User: The target is translation elongation factor-like protein: MEEKLIGKVTHYFTNIGVGVIEITEEILKVGDSIHVKGATTDFEQKIESMQIEHENVEEAKAGQTIGLKTEQSVRENDQVYKIVE

The starting binder is a nanobody, numbered sequentially rather than by an antibody scheme: EVQLVESGGGVVQPGRSLRLSCAASGFTLSKYWMSWVRQAPGKGLEWIGDIFPGGTINYNPSLKSLVTISRDDSTNTLYLQMNSLRAEDTAIYYCAKILVSGKSLSYLWGKGTLVTVSS

Predicted starting complex, target first:
């Protein structure tokens, strides 16, 4: 299992469990798996849906910011890795 | 134009069950993050649960055993099943489309449907 850094968390909406992630490298697609790592954060999840600018999207590229339902709480500046095979 | 129209409310006796509907038009409901919320008389909004395009559903833990959210993609309709209704479940029930852009969170609300639980 290999991981590539693809972004960082910039905000978290605690009431709906949605993390905001700035994508800095690579392409992230619905169906990909990610690993979120930080001082208090260490978990993996599959991407089932994500939003950019109020719309559901199938992919996100470097320079874009996504909203994503996270399976655990995340904090600003947590690192996000794409899991590759 | 985008619309959300709730229906199925009315007066019901305590202990009964009720299913609410939310008909969506102008967008494909299954592609968006959707929510059920209620407002009891004189109180603030209470979150019931969310449903995501992949079918994941989050419930308010205090309501999880009493409600079930479901979605029918062929009719573009969201449902809220409520069981063992109590007087405190009296409220206006809304469905909403969840909208996120950066640090901005907003909702597109339906018109609401009133549920009154009364003897």
């Amino acid at each position: 299992m290999e991981e590539k850094l693809i972004g960082k968390v910039t905000h978290y909406f605690t009431n709906i469990g949605v993390g905001v992630i700035e994508i800095t490298e690579e392409i992230l697609k619905v169906g990909d798996s990610i690993h979120v790592k930080g001082a208090t954060t260490d978990f993996e999840q599959k991407i089932e849906s994500m939003q950019i600018e109020h719309e559901n999207v199938e992919e996100a590229k470097a320079g874009q910011t996504i909203g994503l339902k996270t399976e655990q709480s995340v904090r600003e500046n947590d690192q996000v890795y794409k899991i590759v095979e | 134009e985008v619309q959300l129209v709730e229906s199925g409310g009315g007066v019901v006796q305590p202990g009964r069950s009720l299913r609410l509907s939310c008909a969506a038009s102008g967008f494909t409901l299954s592609k968006y993050w959707m929510s059920w919320v209620r407002q009891a008389p004189g109180k603030g909004l209470e979150w019931i649960g969310d449903i995501f395009p992949g079918g994941t559903i989050n419930y308010n833990p205090s309501l999880k055993s009493l409600v079930t959210i479901s979605r029918d993609d062929s009719t573009n309709t969201l449902y809220l099943q409520m069981n063992s209704l109590r007087a405190e479940d009296t409220a206006i029930y809304y469905c909403a489309k969840i909208l996120v852009s950066g640090k901005s969170l907003s909702y597109l609300w339906g018109k609401g449907t009133l549920v009154t639980v009364s003897s």

Expert: All structures and outcomes here are computed predictions, with nothing measured in a lab.

User: With the starting binder as the template, what does K31A+K103S do?

Expert: In CDR1, the backbone of Lys31 hydrogen-bonds to target Asn56, and in CDR3, Lys103 rests against target His11. The candidate ranks lower. No reliable bound structure emerges, so contacts cannot explain the drop or assign it to either mutation.

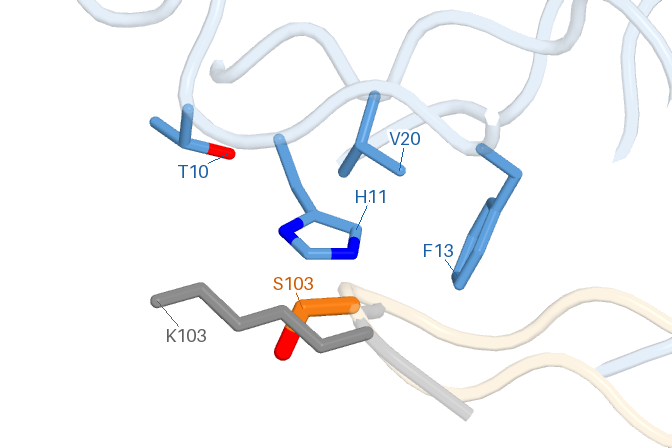
K103S is shown with the old side chain in gray, the new one in orange, and target Thr10, His11, Phe13 and Val20 in blue. Here and below, any dashes link polar atoms that lie close in one sampled model; the text counts only contacts that most of the models share.

User: What about D50L+S104R?

Expert: Asp50 in CDR2 only grazes target Ile16, as Ser104 in CDR3 does target Phe13. This candidate ranks higher and becomes the template. Leu50 settles against Ile16, while Arg104 still hardly reaches Phe13. A hydrocarbon side chain probably suits the nonpolar Ile16 better than a carboxylate does, though neither mutation is tested alone.

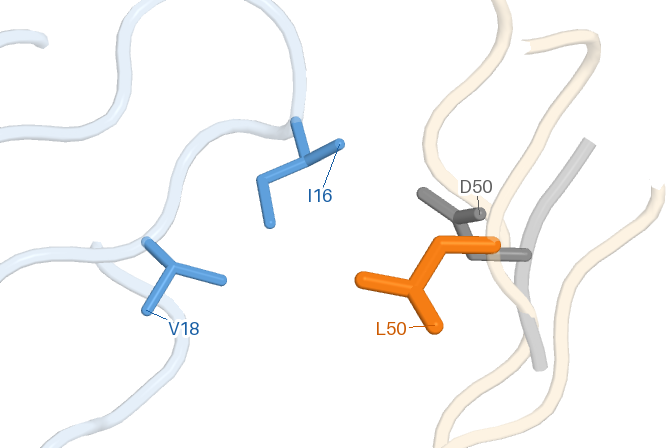
D50L is shown beside target Ile16 and Val18.

User: How does V100I fare?

Expert: Val100 in CDR3 uses its backbone to hydrogen-bond with target Gln51 and the backbone of target His54. The predicted effect is positive, and the mutation is kept. Ile100 preserves those bonds and adds packing against target Phe13 and Gln51, so its extra carbon likely fills space that valine leaves open.

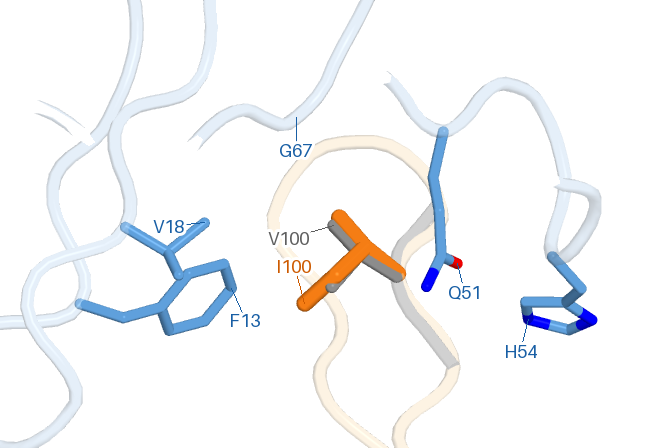
V100I is shown among target Phe13, Val18, Gln51, His54 and Gly67.

User: And N58D?

Expert: Asn58 in CDR2 hydrogen-bonds to the backbone of target Ile16. The mutation is predicted to be damaging, so Asn58 stays. Aspartate forms a salt bridge with target Lys69 but gives up the backbone bond, plausibly because it lacks the amide's hydrogen donor. Packing also shifts, with binder Leu50 leaving Ile16 and binder Ile100 moving from target Phe13 to Val18 and Gly67. The charge pair apparently does not repay those changes.

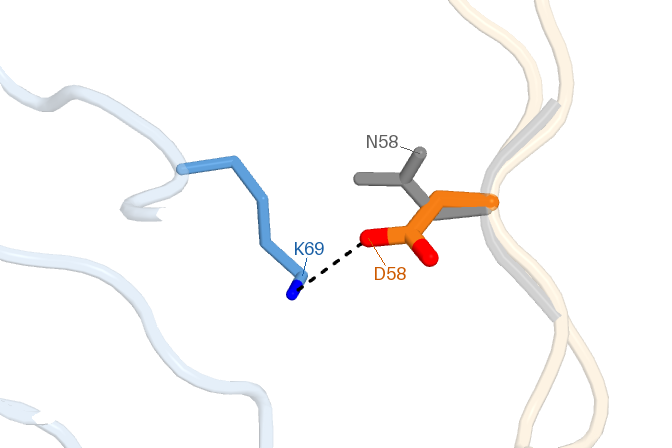
N58D is shown near target Lys69, with the old binder laid onto the new pose.

User: What happens with T56S+L99T?

Expert: Thr56 in CDR2 touches and hydrogen-bonds to target Glu48, and Leu99 in CDR3 lies against target His54. The pair is predicted to be advantageous and enters the template. Ser56 keeps the Glu48 bond and touches target Lys69, which also gains a bond from binder Asn58. Thr99 contacts target Gln51 and His54 and hydrogen-bonds to the histidine. These gains seem to outweigh the bonds that binder Lys31 and Trp33 lose to target Asn56 and Ser49.

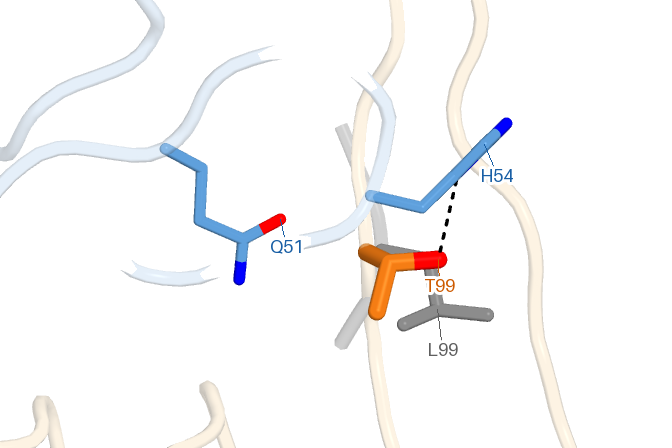
L99T is shown with target Gln51 and His54.

User: What does S56R+I100P do?

Expert: Binder Ser56 contacts target Glu48 and Lys69, while binder Ile100 packs against target Phe13 and Gln51 and bonds through its backbone to Gln51 and His54. The candidate ranks far lower and is dropped. Its placement is too uncertain to read contacts from. Proline has no backbone NH to donate, and arginine could repel Lys69, but both explanations are conjecture.

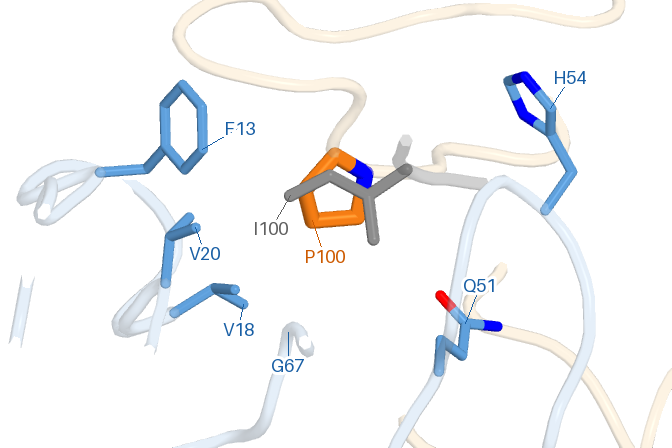
I100P is shown with target Phe13, Val18, Val20, Gln51, His54 and Gly67.

User: How about K103N+L105F?

Expert: In CDR3, Lys103 lies along target Thr10 and His11, and Leu105 sits against target Phe13 and Ile16. The predicted effect is strongly negative, leaving the template unchanged. Asn103 retains His11 and hydrogen-bonds to Thr10, but Phe105 loses Ile16, and binder Thr99 and Ile100 stop packing against target Gln51. The rigid ring may displace the loop, although the mutations cannot be judged separately.

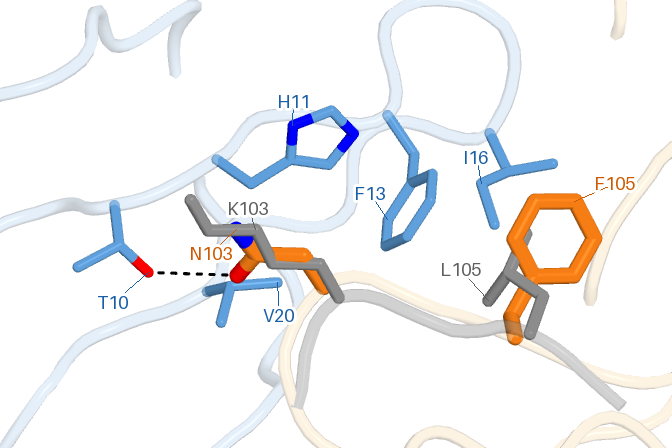
K103N+L105F is shown with target Thr10, His11, Phe13, Ile16 and Val20.

User: What is predicted for N58P?

Expert: Binder Asn58 now hydrogen-bonds to target Lys69 as well as the backbone of target Ile16. Proline ranks far lower and is not adopted. It touches Lys69 but makes neither bond, and binder Phe52 loses contact with target Val18. As with aspartate, the missing amide is a likely cause, perhaps compounded by proline's constraint on the backbone.

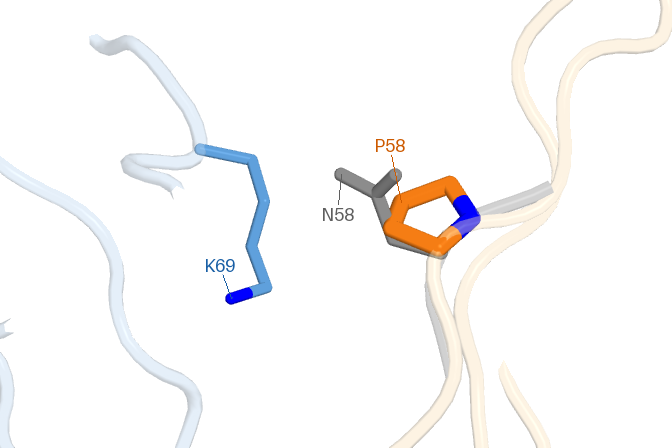
N58P is shown near target Lys69, with the old binder superimposed on the new pose.

User: And L50M+I100S?

Expert: Binder Leu50 leans on target Ile16, and the side chain of binder Ile100 on target Phe13 and Gln51. This combination is predicted to be damaging and is set aside. Met50 still reaches Ile16, whereas Ser100 keeps its backbone bonds but loses the packing. Binder Ile98 also loses its backbone bond to Gln51. Serine is probably too small and polar here, though methionine may share the blame.

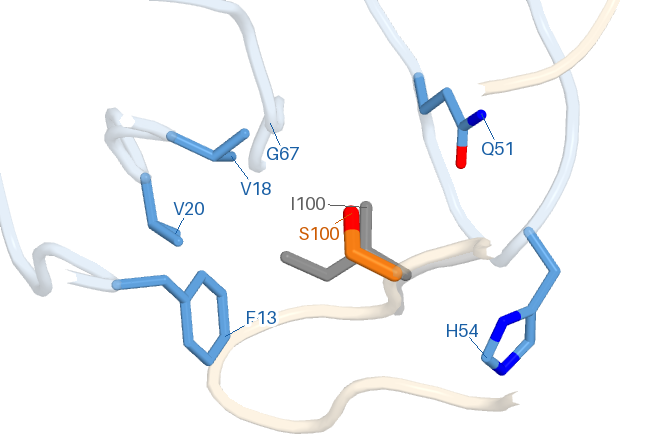
I100S is shown among target Phe13, Val18, Val20, Gln51, His54 and Gly67.

User: Where does I98V+L105F land?

Expert: The backbone of Ile98 in CDR3 hydrogen-bonds to target Gln51, and binder Leu105 contacts target Phe13 and Ile16. The candidate ranks far lower, so the template stands. Both new residues keep those contacts, but binder Thr99 and Ile100 lose their packing against Gln51, and binder Tyr32 loses a hydrogen bond to target Glu55. Another large drop involving Phe105 casts suspicion on its bulk without isolating it.

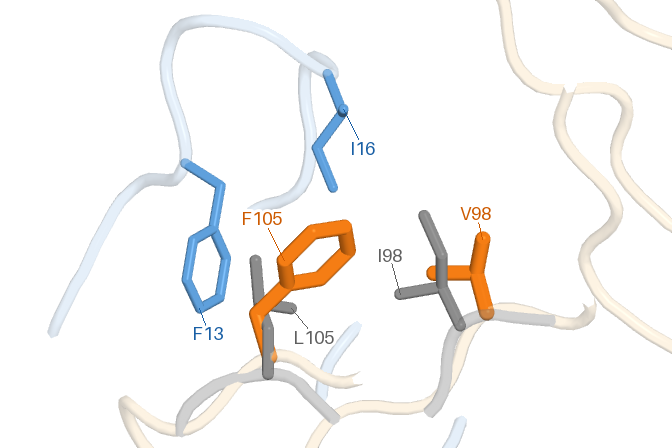
I98V+L105F is shown with target Phe13 and Ile16.

User: What about G54A+S56W?

Expert: Gly54 in CDR2 just brushes target Glu48 and Ser49, while binder Ser56 bonds to Glu48 and touches target Lys69. The predicted effect is negative, and neither mutation is kept. Ala54 scarcely meets Glu48, and Trp56 lies against Lys69 without the Glu48 bond. Binder Asn58 also loses its bond to Lys69. A small hydroxyl may suit this charged patch better than a large ring, though alanine's share is unknown.

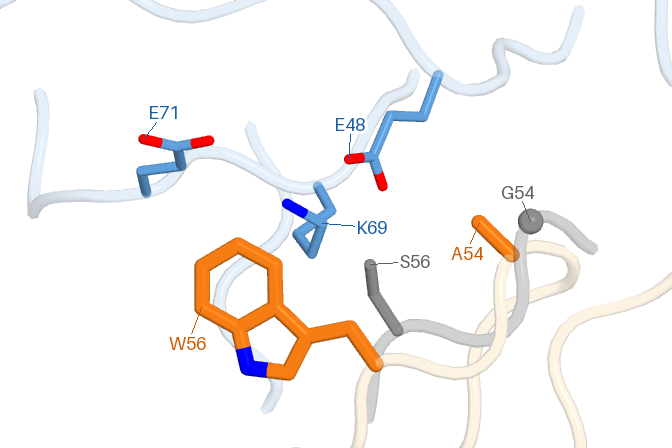
G54A+S56W is shown with target Glu48, Lys69 and Glu71.

User: What does the reversal T99L do?

Expert: Binder Thr99 contacts target Gln51 and His54, with a hydrogen bond to the latter. Restoring leucine is predicted to be damaging, so Thr99 remains. Leu99 keeps only the packing against His54, and the bond from binder Tyr32 to target Glu55 disappears. This single mutation shows that threonine helps in its own right, probably through its hydroxyl and compact shape.

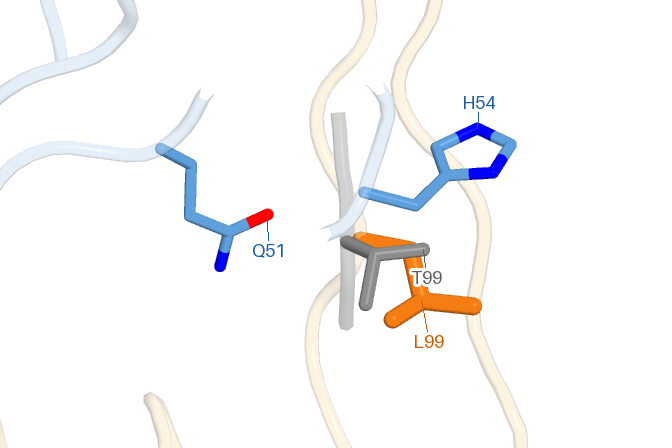
T99L is shown beside target Gln51 and His54.

User: And T99R at the same position?

Expert: The starting point is again binder Thr99, touching target Gln51 and bonded to target His54. Arginine ranks far lower and is discarded. Like leucine, it merely rests against His54, suggesting that a long polar side chain cannot replace a well-placed hydroxyl. The contacts do not explain why it falls further than leucine.

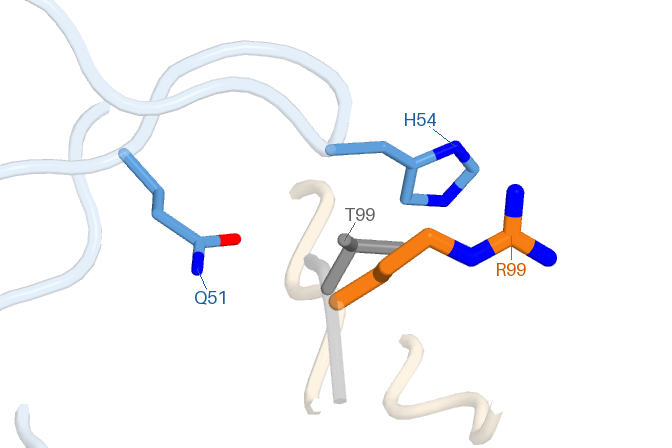
T99R is shown beside target Gln51 and His54.

User: How does I98A fare?

Expert: Binder Ile98 engages target Gln51 through its backbone alone. The predicted effect is negative, and isoleucine stays. Ala98 keeps that bond, yet binder Tyr32, Thr99 and Lys103 lose interactions with target Glu55, Gln51 and Thr10, respectively. The larger side chain may brace the binding loops from within the nanobody.

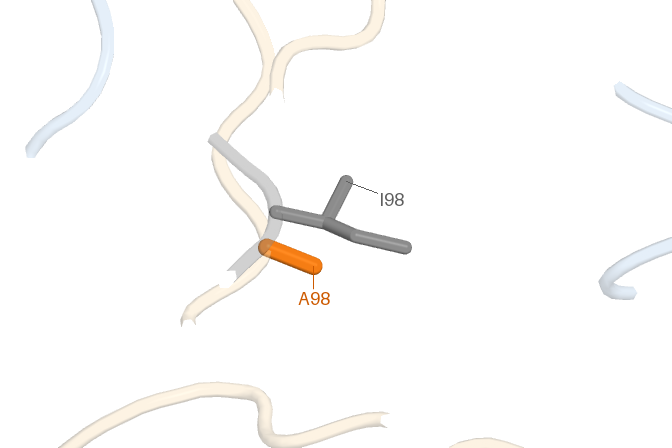
I98A is shown with no target residue close enough to be drawn.

User: What happens with G54E?

Expert: Binder Gly54 makes only glancing contact with target Glu48 and Ser49. The mutation is predicted to be advantageous and joins the template. Glu54 packs against Glu48 and hydrogen-bonds to Ser49. Binder Ser56 switches its bond from Glu48 to target Lys69, which loses its bond with binder Asn58. The added packing and the Ser49 bond apparently outweigh the cost of bringing negative charges together.

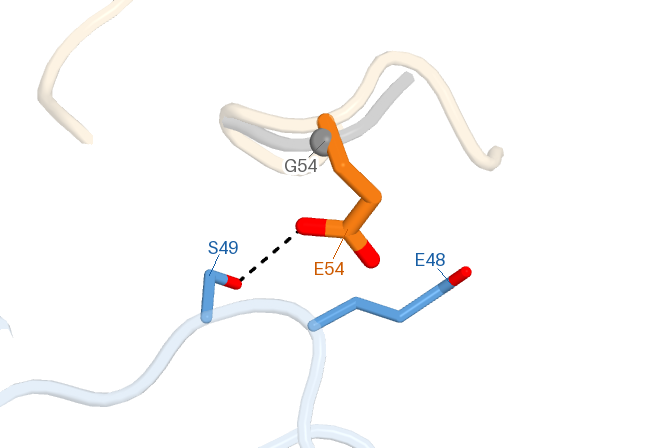
G54E is shown with target Glu48 and Ser49.

User: What about F52Y+P53L?

Expert: In CDR2, Phe52 rests on target Val18 and Lys69, and Pro53 on target Ser49. The pair is predicted to be strongly damaging and is not carried forward. Tyr52 bonds to the backbone of target Ile16 but leaves Val18, while Leu53 only skims target Ser49 and Asn56. Binder Glu54 trades its Ser49 bond for a salt bridge with Lys69. Either mutation could be disturbing the loop's close fit.

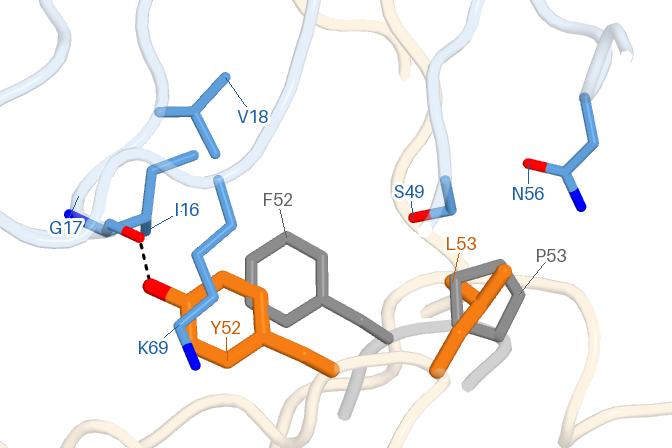
F52Y+P53L is shown with target Ile16, Gly17, Val18, Ser49, Asn56 and Lys69.

User: And I100T+K103Q?

Expert: Binder Ile100 packs against target Phe13, Gln51 and Gly67, and binder Lys103 against target Thr10 and His11. The candidate ranks lower, so the template holds. Thr100 retains only its backbone bonds, and Gln103 only the His11 contact. Lost nonpolar packing at position 100 is a plausible cause, as with serine, but losing Thr10 may matter too.

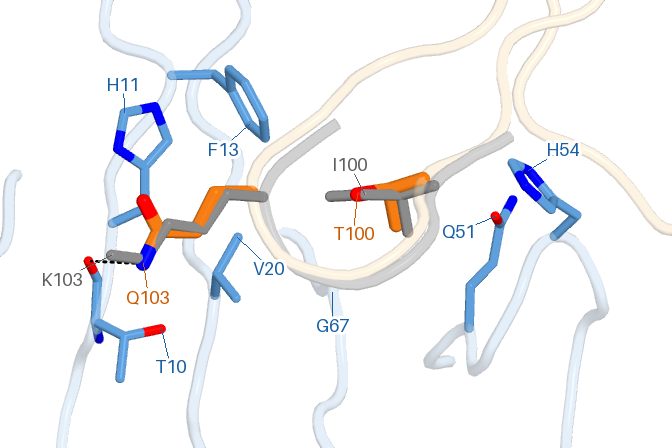
I100T+K103Q is shown with target Thr10, His11, Phe13, Gln51, His54 and Gly67.

User: Which candidate is best overall?

Expert: It carries D50L+G54E+T56S+L99T+V100I+S104R, ranks far higher than the starting binder, and has a confidently predicted interface. Its sequence is: EVQLVESGGGVVQPGRSLRLSCAASGFTLSKYWMSWVRQAPGKGLEWIGLIFPEGSINYNPSLKSLVTISRDDSTNTLYLQMNSLRAEDTAIYYCAKITISGKRLSYLWGKGTLVTVSS

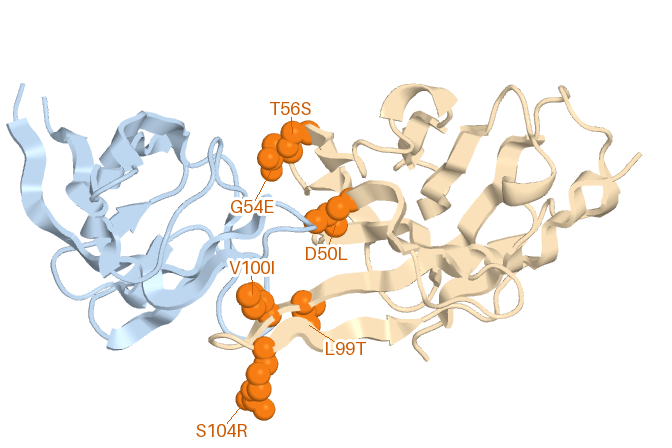
The whole final complex is shown with the target in pale blue, the binder in pale orange, and the side chains that differ from the start as orange spheres.

User: What does this target want from a binder?

Expert: The predictions favor aliphatic side chains against target Phe13 and Ile16, supplied by binder Leu50, Ile100 and Leu105, with the clearest evidence for Ile100. Binder Trp33 and Phe52 cover target Val18, and framework Trp47 meets target Asn15 and Ile16, though neither tryptophan is ever varied.

Along target Gln51 and His54, they favor backbone hydrogen bonds from binder positions 98 and 100, with isoleucine's bulk at 98 and threonine's small hydroxyl at 99. In CDR2, the preferred arrangement places Pro53 and Glu54 at target Ser49, the small polar Ser56 at target Lys69, and the amide of Asn58 at the backbone of target Ile16.

Single mutations argue against aspartate or proline at binder position 58, alanine at 98, and leucine or arginine at 99. Paired mutations warn, less certainly, against bulky residues at 56, proline or small polar residues at 100, phenylalanine at 105, and replacing Phe52, Pro53 or Lys103. Overall, the predictions favor preserving close packing and well-placed hydrogen bonds over trading them for a salt bridge with target Lys69.